Student: What is the target, and where does the binder sit on it?

Tutor: It is the Rieske iron-sulfur subunit of the cytochrome bc1 complex from Streptosporangiaceae, possibly just one domain of it. The site is a patch of short strands and neighbouring loops.

Student: The target sequence is MLTRRALITRVGAAGAGSVVFLWPSAAEAESEAAGPVLASTKGIPVGGGKIVKGKYVITQPKKGLYKCFSAKCTHQGCTVASVSGGAINCPCHGSKFSATTGRVLNGPAKRPLAQKRIKVAKGKIRLA

The starting binder, an antibody Fv, is VH: EVKLVESGGGLVKPGGSLKLSCTASGIDLDDKIMSWVRQIPEKRLEWVASIITEELTSYPDSVKGRFTISRDNVRNILYLQMSSLRSEDTALYYCARLFTEAYWGQGTLVTVSS VL: DIVMTQAAFSNPVTLGTSASISCRSTKSLQDAKGYYSLYWYLQKPGQSPQLLIYQATNRASGVPDRFSSSGSGTDFTLRISRVEAEDVGVYYCAQDLQYPLTFGGGTKLEIK

The two are predicted to dock like this:
Amino acid sequence: MLTRRALITRVGAAGAGSVVFLWPSAAEAESEAAGPVLASTKGIPVGGGKIVKGKYVITQPKKGLYKCFSAKCTHQGCTVASVSGGAINCPCHGSKFSATTGRVLNGPAKRPLAQKRIKVAKGKIRLA
Amino acid sequence: EVKLVESGGGLVKPGGSLKLSCTASGIDLDDKIMSWVRQIPEKRLEWVASIITEELTSYPDSVKGRFTISRDNVRNILYLQMSSLRSEDTALYYCARLFTEAYWGQGTLVTVSS
Amino acid sequence: DIVMTQAAFSNPVTLGTSASISCRSTKSLQDAKGYYSLYWYLQKPGQSPQLLIYQATNRASGVPDRFSSSGSGTDFTLRISRVEAEDVGVYYCAQDLQYPLTFGGGTKLEIK
């Protein structure tokens, strides 16, 4: 049985008849509701990155490989400011994180940046 | 207490090779940016290598292709393999973490002379 | 490459007075968020370098407050108030805005 939310949002009444609903799985529904474009791949140099809306940092550690992390430094919540030399740099106390994995390369931070799933298609990078 | 202890320096002829070691204690080298910096006595410091991740290293043009930084995370040792050595490579070589968690070893002297 | 330039010697100072050491870069060290990728190190005689200042203005842990740093863009100054005998050594600026990482040539602090 599908969730109450799916049936409610469809009609405002439970109509079982038109529920030949082509229900995507929860993962497929979430995938189609994936967020807006975060950035163009053109805006992300190889070995560099871009901070988006103060919330995400997108990196290209190797040509054609894109990664996305929370921009919130795990030390005291500062926003990371740059990507260089394979590292995501937090300016407040000098923490550095891997542009590939988000793991701490230089403290005082002790926990990695949260990685965010993305899709890259036709030169656009979206939250997945 | 963090300690970095370099070894493997010495006298070598031009064109020769040396492998420097840096034994770390009080810090686990795994996943840490580590660097080699050299200093000619009474002269400037020159960065010569960093290992940023196991898959990512960086070098200035002056040593690129001749020097290789690597590490053994099990033994907690950082290495600098130097080849095709030249007289201008004569220097005291420091193992270091730079930036805000900075620690430097005492250095190991490399002399390249005929 | 970003070239970092320092004079080789400071003006000699009397103990207890102030000293200033300048550093200039060939490129602005300001990142997109307005922070500066500039560091100051001190190498005392016979010792390895030690960090004094990070991000152009922040003292490293354990560094006395008589050390301060200012500047912007391409021009930076380390100031030492009330110079003590233990401050003797060579002061290096360095940048990590981009690779290759580069150091200034060092400025030797001289006491009269």

How should I read the numbers and results?

Tutor: Numbering runs sequentially along each chain, not by an antibody scheme. All structures and effects on binding are a model's plausible guesses, not measurements. Each candidate is built on and compared with the template, the best design so far.

Student: Do heavy-chain T53I and T100N strengthen or weaken the predicted complex?

Tutor: They weaken it, and the template stays. Heavy-chain Thr53 in CDR-H2 only grazes target Ser98 and Leu105, while Thr100 in CDR-H3 packs against target Gly94 and hydrogen-bonds to Asn106. The candidate has no reliable pose, so contacts cannot say which edit hurts.

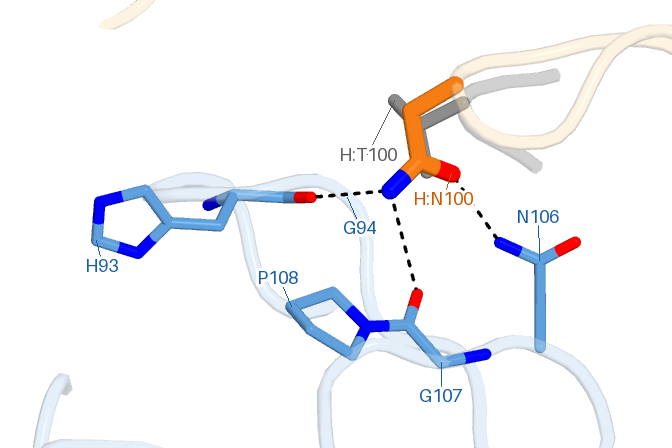
Heavy-chain T100N near target Gly94 and Asn106, with the old side chain gray, the new one orange and target residues blue. The close-ups each come from a single predicted structure, whose polar contacts are dashed; a bond that most other predictions lack is treated as absent in the text.

Student: Do heavy-chain L56W and light-chain Y54N strengthen the modelled hold on the target?

Tutor: Yes, and both enter the template. In CDR-H2, Leu56 merely brushes target Gly85 and Gly86; tryptophan covers both, reaches Gly47 and hydrogen-bonds to the Gly85 backbone. Glycines leave backbone exposed, which plausibly suits a flat ring. The light-chain framework edit gives up packing on target His93, so tryptophan seems the likelier contributor.

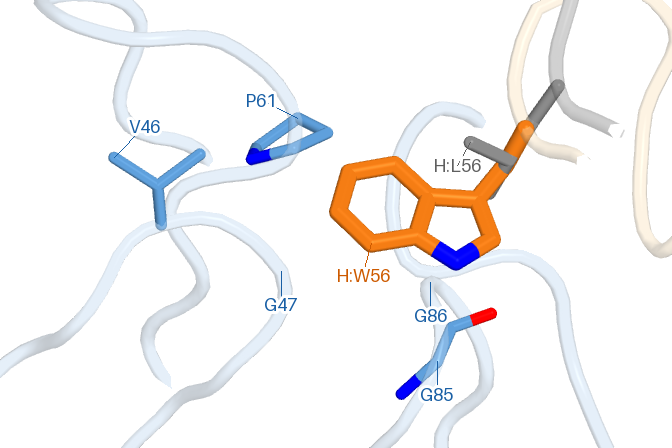
Heavy-chain L56W beside target Gly47, Gly85 and Gly86.

Student: True or false: heavy-chain D31E and F99Y with light-chain D31Y boost predicted affinity.

Tutor: True, and all are kept. In CDR-H1, the longer Glu31 retains the salt bridge to target Arg103 and adds packing. Heavy-chain Tyr99 lies against target Lys96, as phenylalanine does, but also Asn106. In CDR-L1, Tyr31 extends packing from target Ala81 to Pro91 and hydrogen-bonds to the Cys90 backbone. Any of them could contribute.

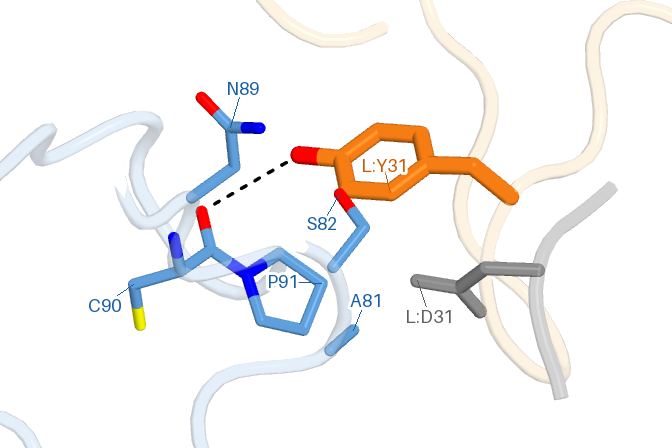
Light-chain D31Y beside target Ala81, Cys90 and Pro91.

Student: Where is heavy-chain I33K and I52L with light-chain A32H predicted to land against the template?

Tutor: Far below it, with no dependable pose. Heavy-chain Ile33 packs on target Lys96 and Leu105, so lysine there may put a positive charge beside another. But heavy-chain Ile52 skims the target's Gly85 loop and light-chain Ala32 rests on target Pro91, so those edits could also interfere.

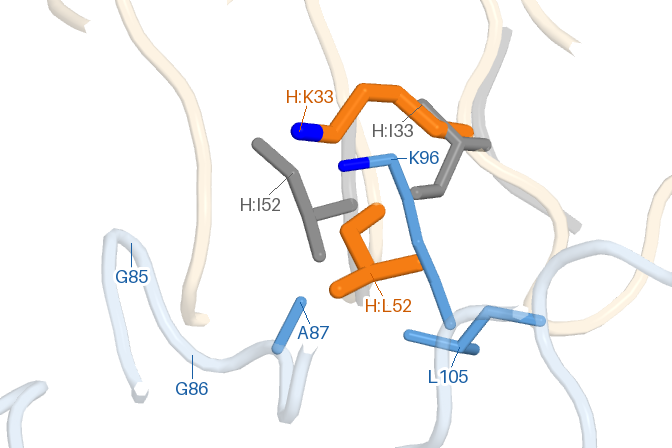
Heavy-chain I52L and I33K, laid onto the earlier design's pose, near target Gly86, Lys96 and Leu105.

Student: Do heavy-chain E55S and R97E with light-chain Y31F reduce computed affinity?

Tutor: Yes, sharply. Heavy-chain Ser55 loses a salt bridge to target Lys62. In CDR-H3, Glu97 hydrogen-bonds to target Asn106 but loses arginine's bond to the Leu105 backbone. Light-chain Phe31 keeps its packing, yet lacks the hydroxyl to bond with target Cys90. Other CDR-H3 hydrogen bonds vanish too, so the damage may be cumulative.

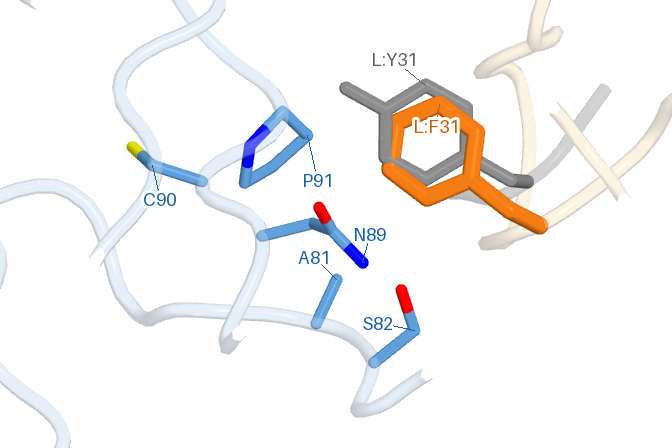
Light-chain Y31F beside target Ala81, Cys90 and Pro91.

Student: Do heavy-chain W56Q and light-chain N58Y strengthen or weaken the modelled complex?

Tutor: They weaken it. In the template, Trp56 covers the target's glycines and now hydrogen-bonds to its Pro61 backbone; glutamine hardly reaches Gly86. In CDR-L2, Asn58 bonds to the target's Cys92 backbone, whereas tyrosine only grazes His93. Either loss could matter.

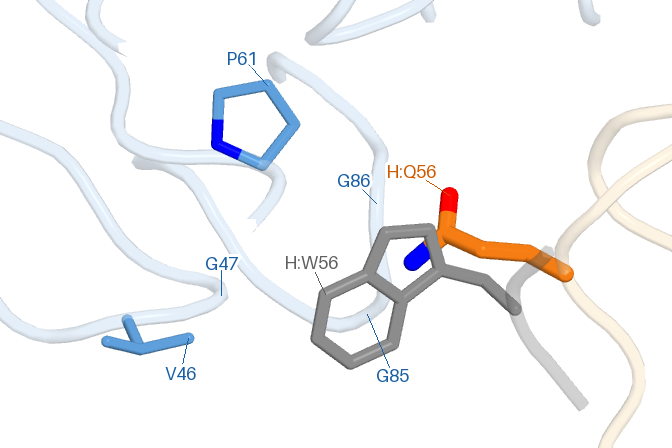
Heavy-chain W56Q near target Gly47, Pro61 and Gly86.

Student: Do heavy-chain E55F, T100V and E101D strengthen the predicted grip?

Tutor: No, it stays roughly level, and the template stands. Phe55 forfeits the salt bridge to target Lys62. Val100 loses threonine's side-chain hydrogen bonds but keeps a backbone bond to target Asn106 and packs on Gly107 and Pro108. The shorter Asp101 lets go of target Gly107. Those polar contacts seem dispensable, although new packing of heavy-chain Thr53 on target Ser98 may compensate.

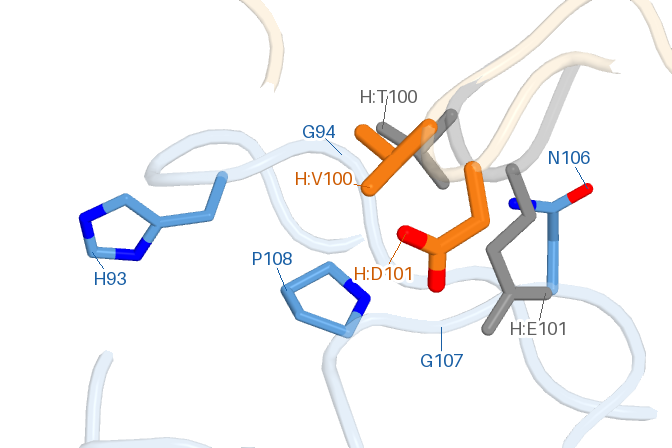
Heavy-chain T100V and E101D near target Asn106, Gly107 and Pro108.

Student: True or false: heavy-chain T100S and light-chain A32Q raise computed affinity.

Tutor: False; it stays about level, so neither is kept. Ser100 retains a hydroxyl and bonds to target Gly94, Asn106 and Gly107, but loses packing on Pro108. Light-chain Gln32 trades target Pro91 for Ala81. These look like even exchanges.

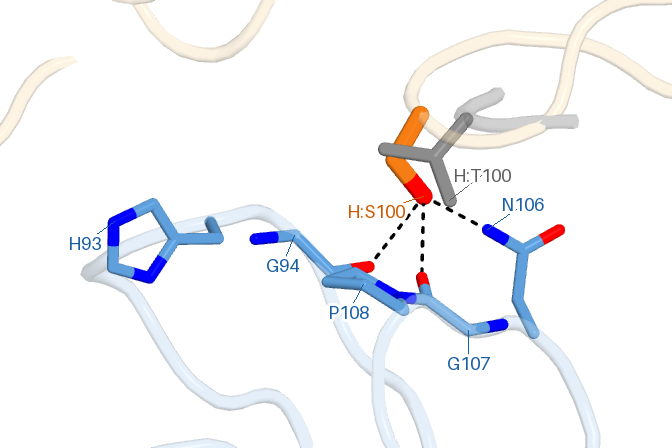
Heavy-chain T100S near target Gly94, Asn106 and Gly107.

Student: Where does light-chain N58S with D96K land in the predictions?

Tutor: Far below the template, without a trustworthy pose. Asp96 in CDR-L3 forms a salt bridge with target Lys96, so reversing its charge probably brings repulsion. Serine may also be too short to replace Asn58's bond to target Cys92.

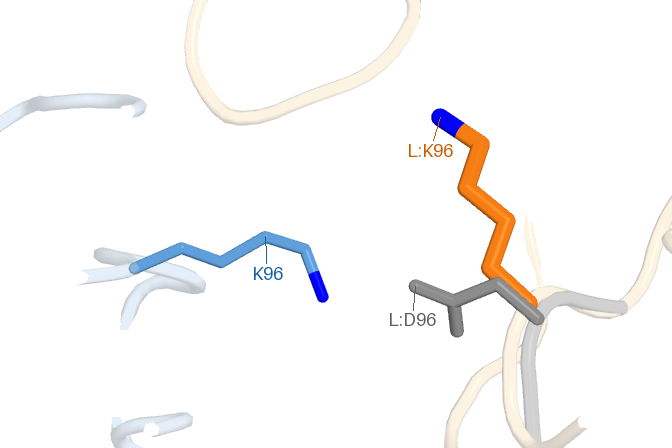
Light-chain D96K, laid onto the earlier design's pose, beside target Lys96.

Student: Do heavy-chain E31A, I33F and Y99M reduce predicted affinity?

Tutor: Yes, greatly, and no pose is convincing. Alanine cannot pair with target Arg103, phenylalanine may crowd Ile33's place against target Lys96 and Leu105, and methionine removes the ring lying on target Lys96 and Asn106. Their shares cannot be separated.

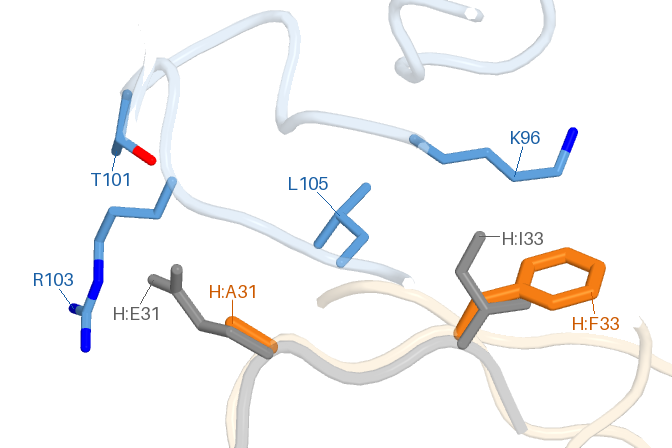
Heavy-chain E31A and I33F, laid onto the earlier design's pose, near target Lys96, Arg103 and Leu105.

Student: Does heavy-chain Y99N strengthen or weaken the computed complex?

Tutor: It weakens it severely, all by itself. Tyrosine packs against target Lys96 and Asn106, while asparagine only brushes Asn106. An aromatic face, which phenylalanine also offers, probably suits the lysine's long chain and charge.

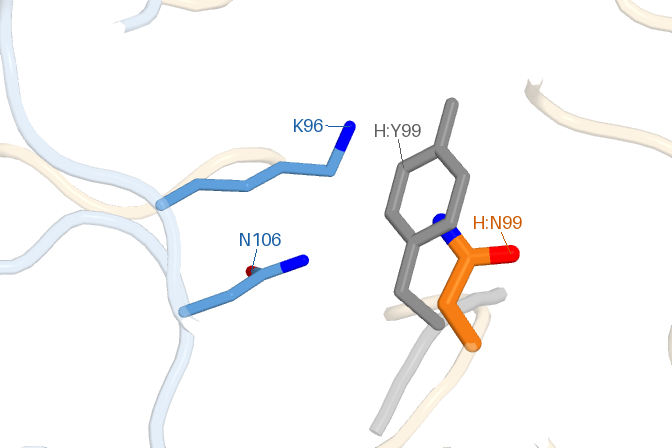
Heavy-chain Y99N beside target Lys96 and Asn106.

Student: Do light-chain K33N and N54Y strengthen the modelled hold?

Tutor: Yes, and both join the template. Lys33 has no steady contact, and asparagine just grazes target Pro91 and Cys92. Restoring Tyr54 turns a faint touch on target His93 into packing, and neighbouring light-chain Gln55 settles onto target Pro91. Ring against ring is a plausible cause, though it isn't isolated.

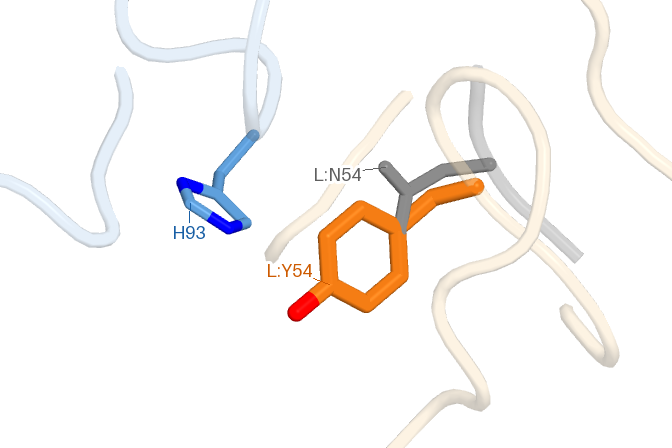
Light-chain N54Y beside target His93.

Student: True or false: heavy-chain R97H with light-chain Y31V and D96N boosts expected affinity.

Tutor: False; it falls steeply. Heavy-chain His97 keeps target Asn106 but loses the bond to the Leu105 backbone. Light-chain Val31 keeps target Pro91 but not Ala81, and neutral Asn96 cannot form the salt bridge to target Lys96. The bridge to target Arg103 also disappears, suggesting a widely loosened interface.

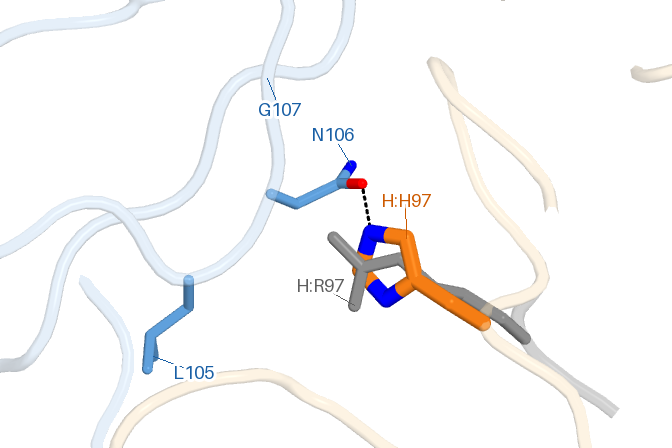
Heavy-chain R97H near target Leu105 and Asn106.

Student: Where is heavy-chain T100Y predicted to land?

Tutor: Above the template, which it replaces. Tyrosine gives up threonine's packing on target Gly94 and its bond to the Gly107 backbone, and heavy-chain Glu101 loses its bond there too. Instead, Tyr100 packs on target Gly107 and Pro108, with a backbone bond to Asn106. Valine makes similar contacts in a level candidate, so the ring's broader surface may be what helps.

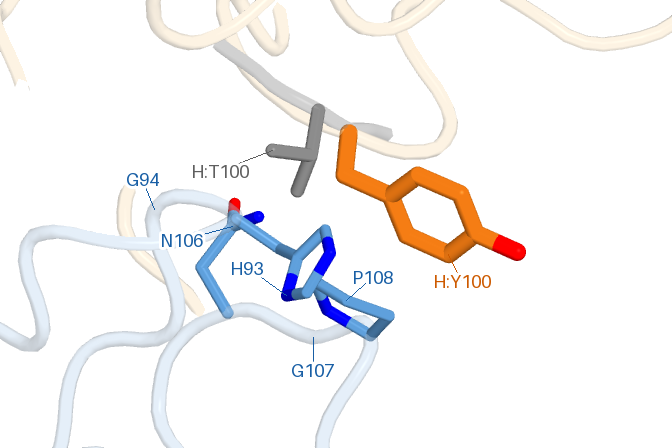
Heavy-chain T100Y beside target Asn106, Gly107 and Pro108.

Student: Do heavy-chain W56L and Y100V reduce modelled affinity?

Tutor: Yes, heavily. Leu56 only skims target Gly85 and Gly86. Val100 keeps the backbone bond to target Asn106 but shifts from Gly107 and Pro108 to Gly94. Contacts from heavy-chain Thr53 and Arg97 to target Leu105 go as well. Removing both rings seems to unsettle the interface.

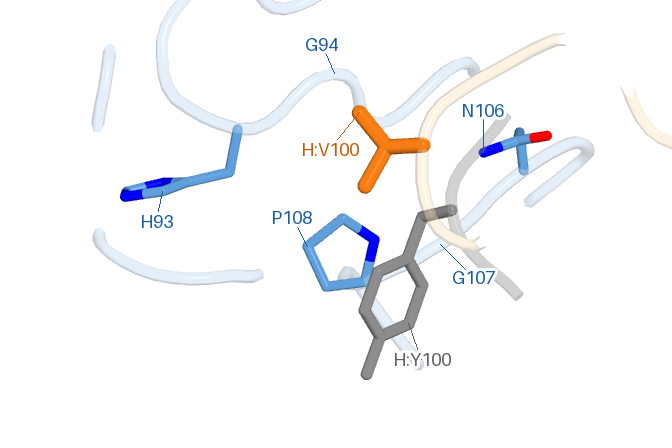
Heavy-chain Y100V near target Gly94, Asn106 and Pro108.

Student: Which design comes out best overall?

Tutor: The template carrying heavy-chain D31E, L56W, F99Y and T100Y with light-chain D31Y and K33N. It is predicted to bind far better than the start, with a confidently modelled interface. Its sequence is VH: EVKLVESGGGLVKPGGSLKLSCTASGIDLDEKIMSWVRQIPEKRLEWVASIITEEWTSYPDSVKGRFTISRDNVRNILYLQMSSLRSEDTALYYCARLYYEAYWGQGTLVTVSS VL: DIVMTQAAFSNPVTLGTSASISCRSTKSLQYANGYYSLYWYLQKPGQSPQLLIYQATNRASGVPDRFSSSGSGTDFTLRISRVEAEDVGVYYCAQDLQYPLTFGGGTKLEIK

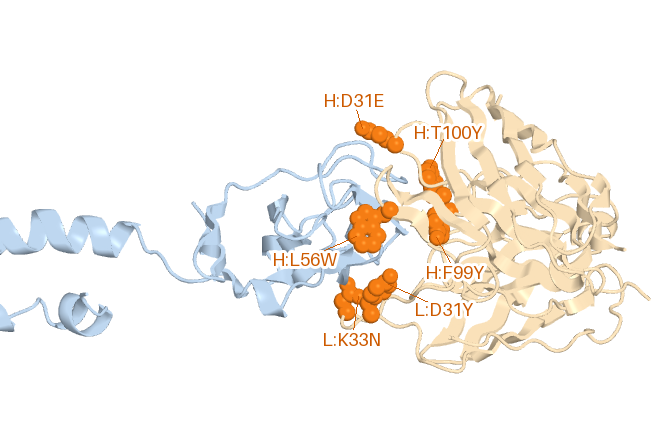
The final complex, with the target pale blue, the binder pale orange and side chains that differ from the start as orange spheres.

Student: What does this target want from a binder?

Tutor: The predictions favor aromatic rings over its loops: heavy-chain Trp56 on target Gly47, Gly85 and Gly86, heavy-chain Tyr99 on target Lys96 and Asn106, and heavy-chain Tyr100 on target Gly107 and Pro108. Light-chain Tyr31, Tyr35 and Tyr54 cover target Ala81 and the stretch from Pro91 to His93.

They also favor acids at heavy-chain 31 and light-chain 96, facing target Arg103 and Lys96. Heavy-chain Ile33 supplies compact hydrophobic packing on target Leu105, while heavy-chain Arg97 and light-chain Gln55 and Asn58 supply hydrogen bonds to the target's backbone.

They argue against shrinking those rings, removing or reversing those charges, and putting charge or bulk at heavy-chain 33. The evidence is firmest at heavy-chain 99 and 100, where single edits isolate the effect; the rest is inferred from contacts and combined edits.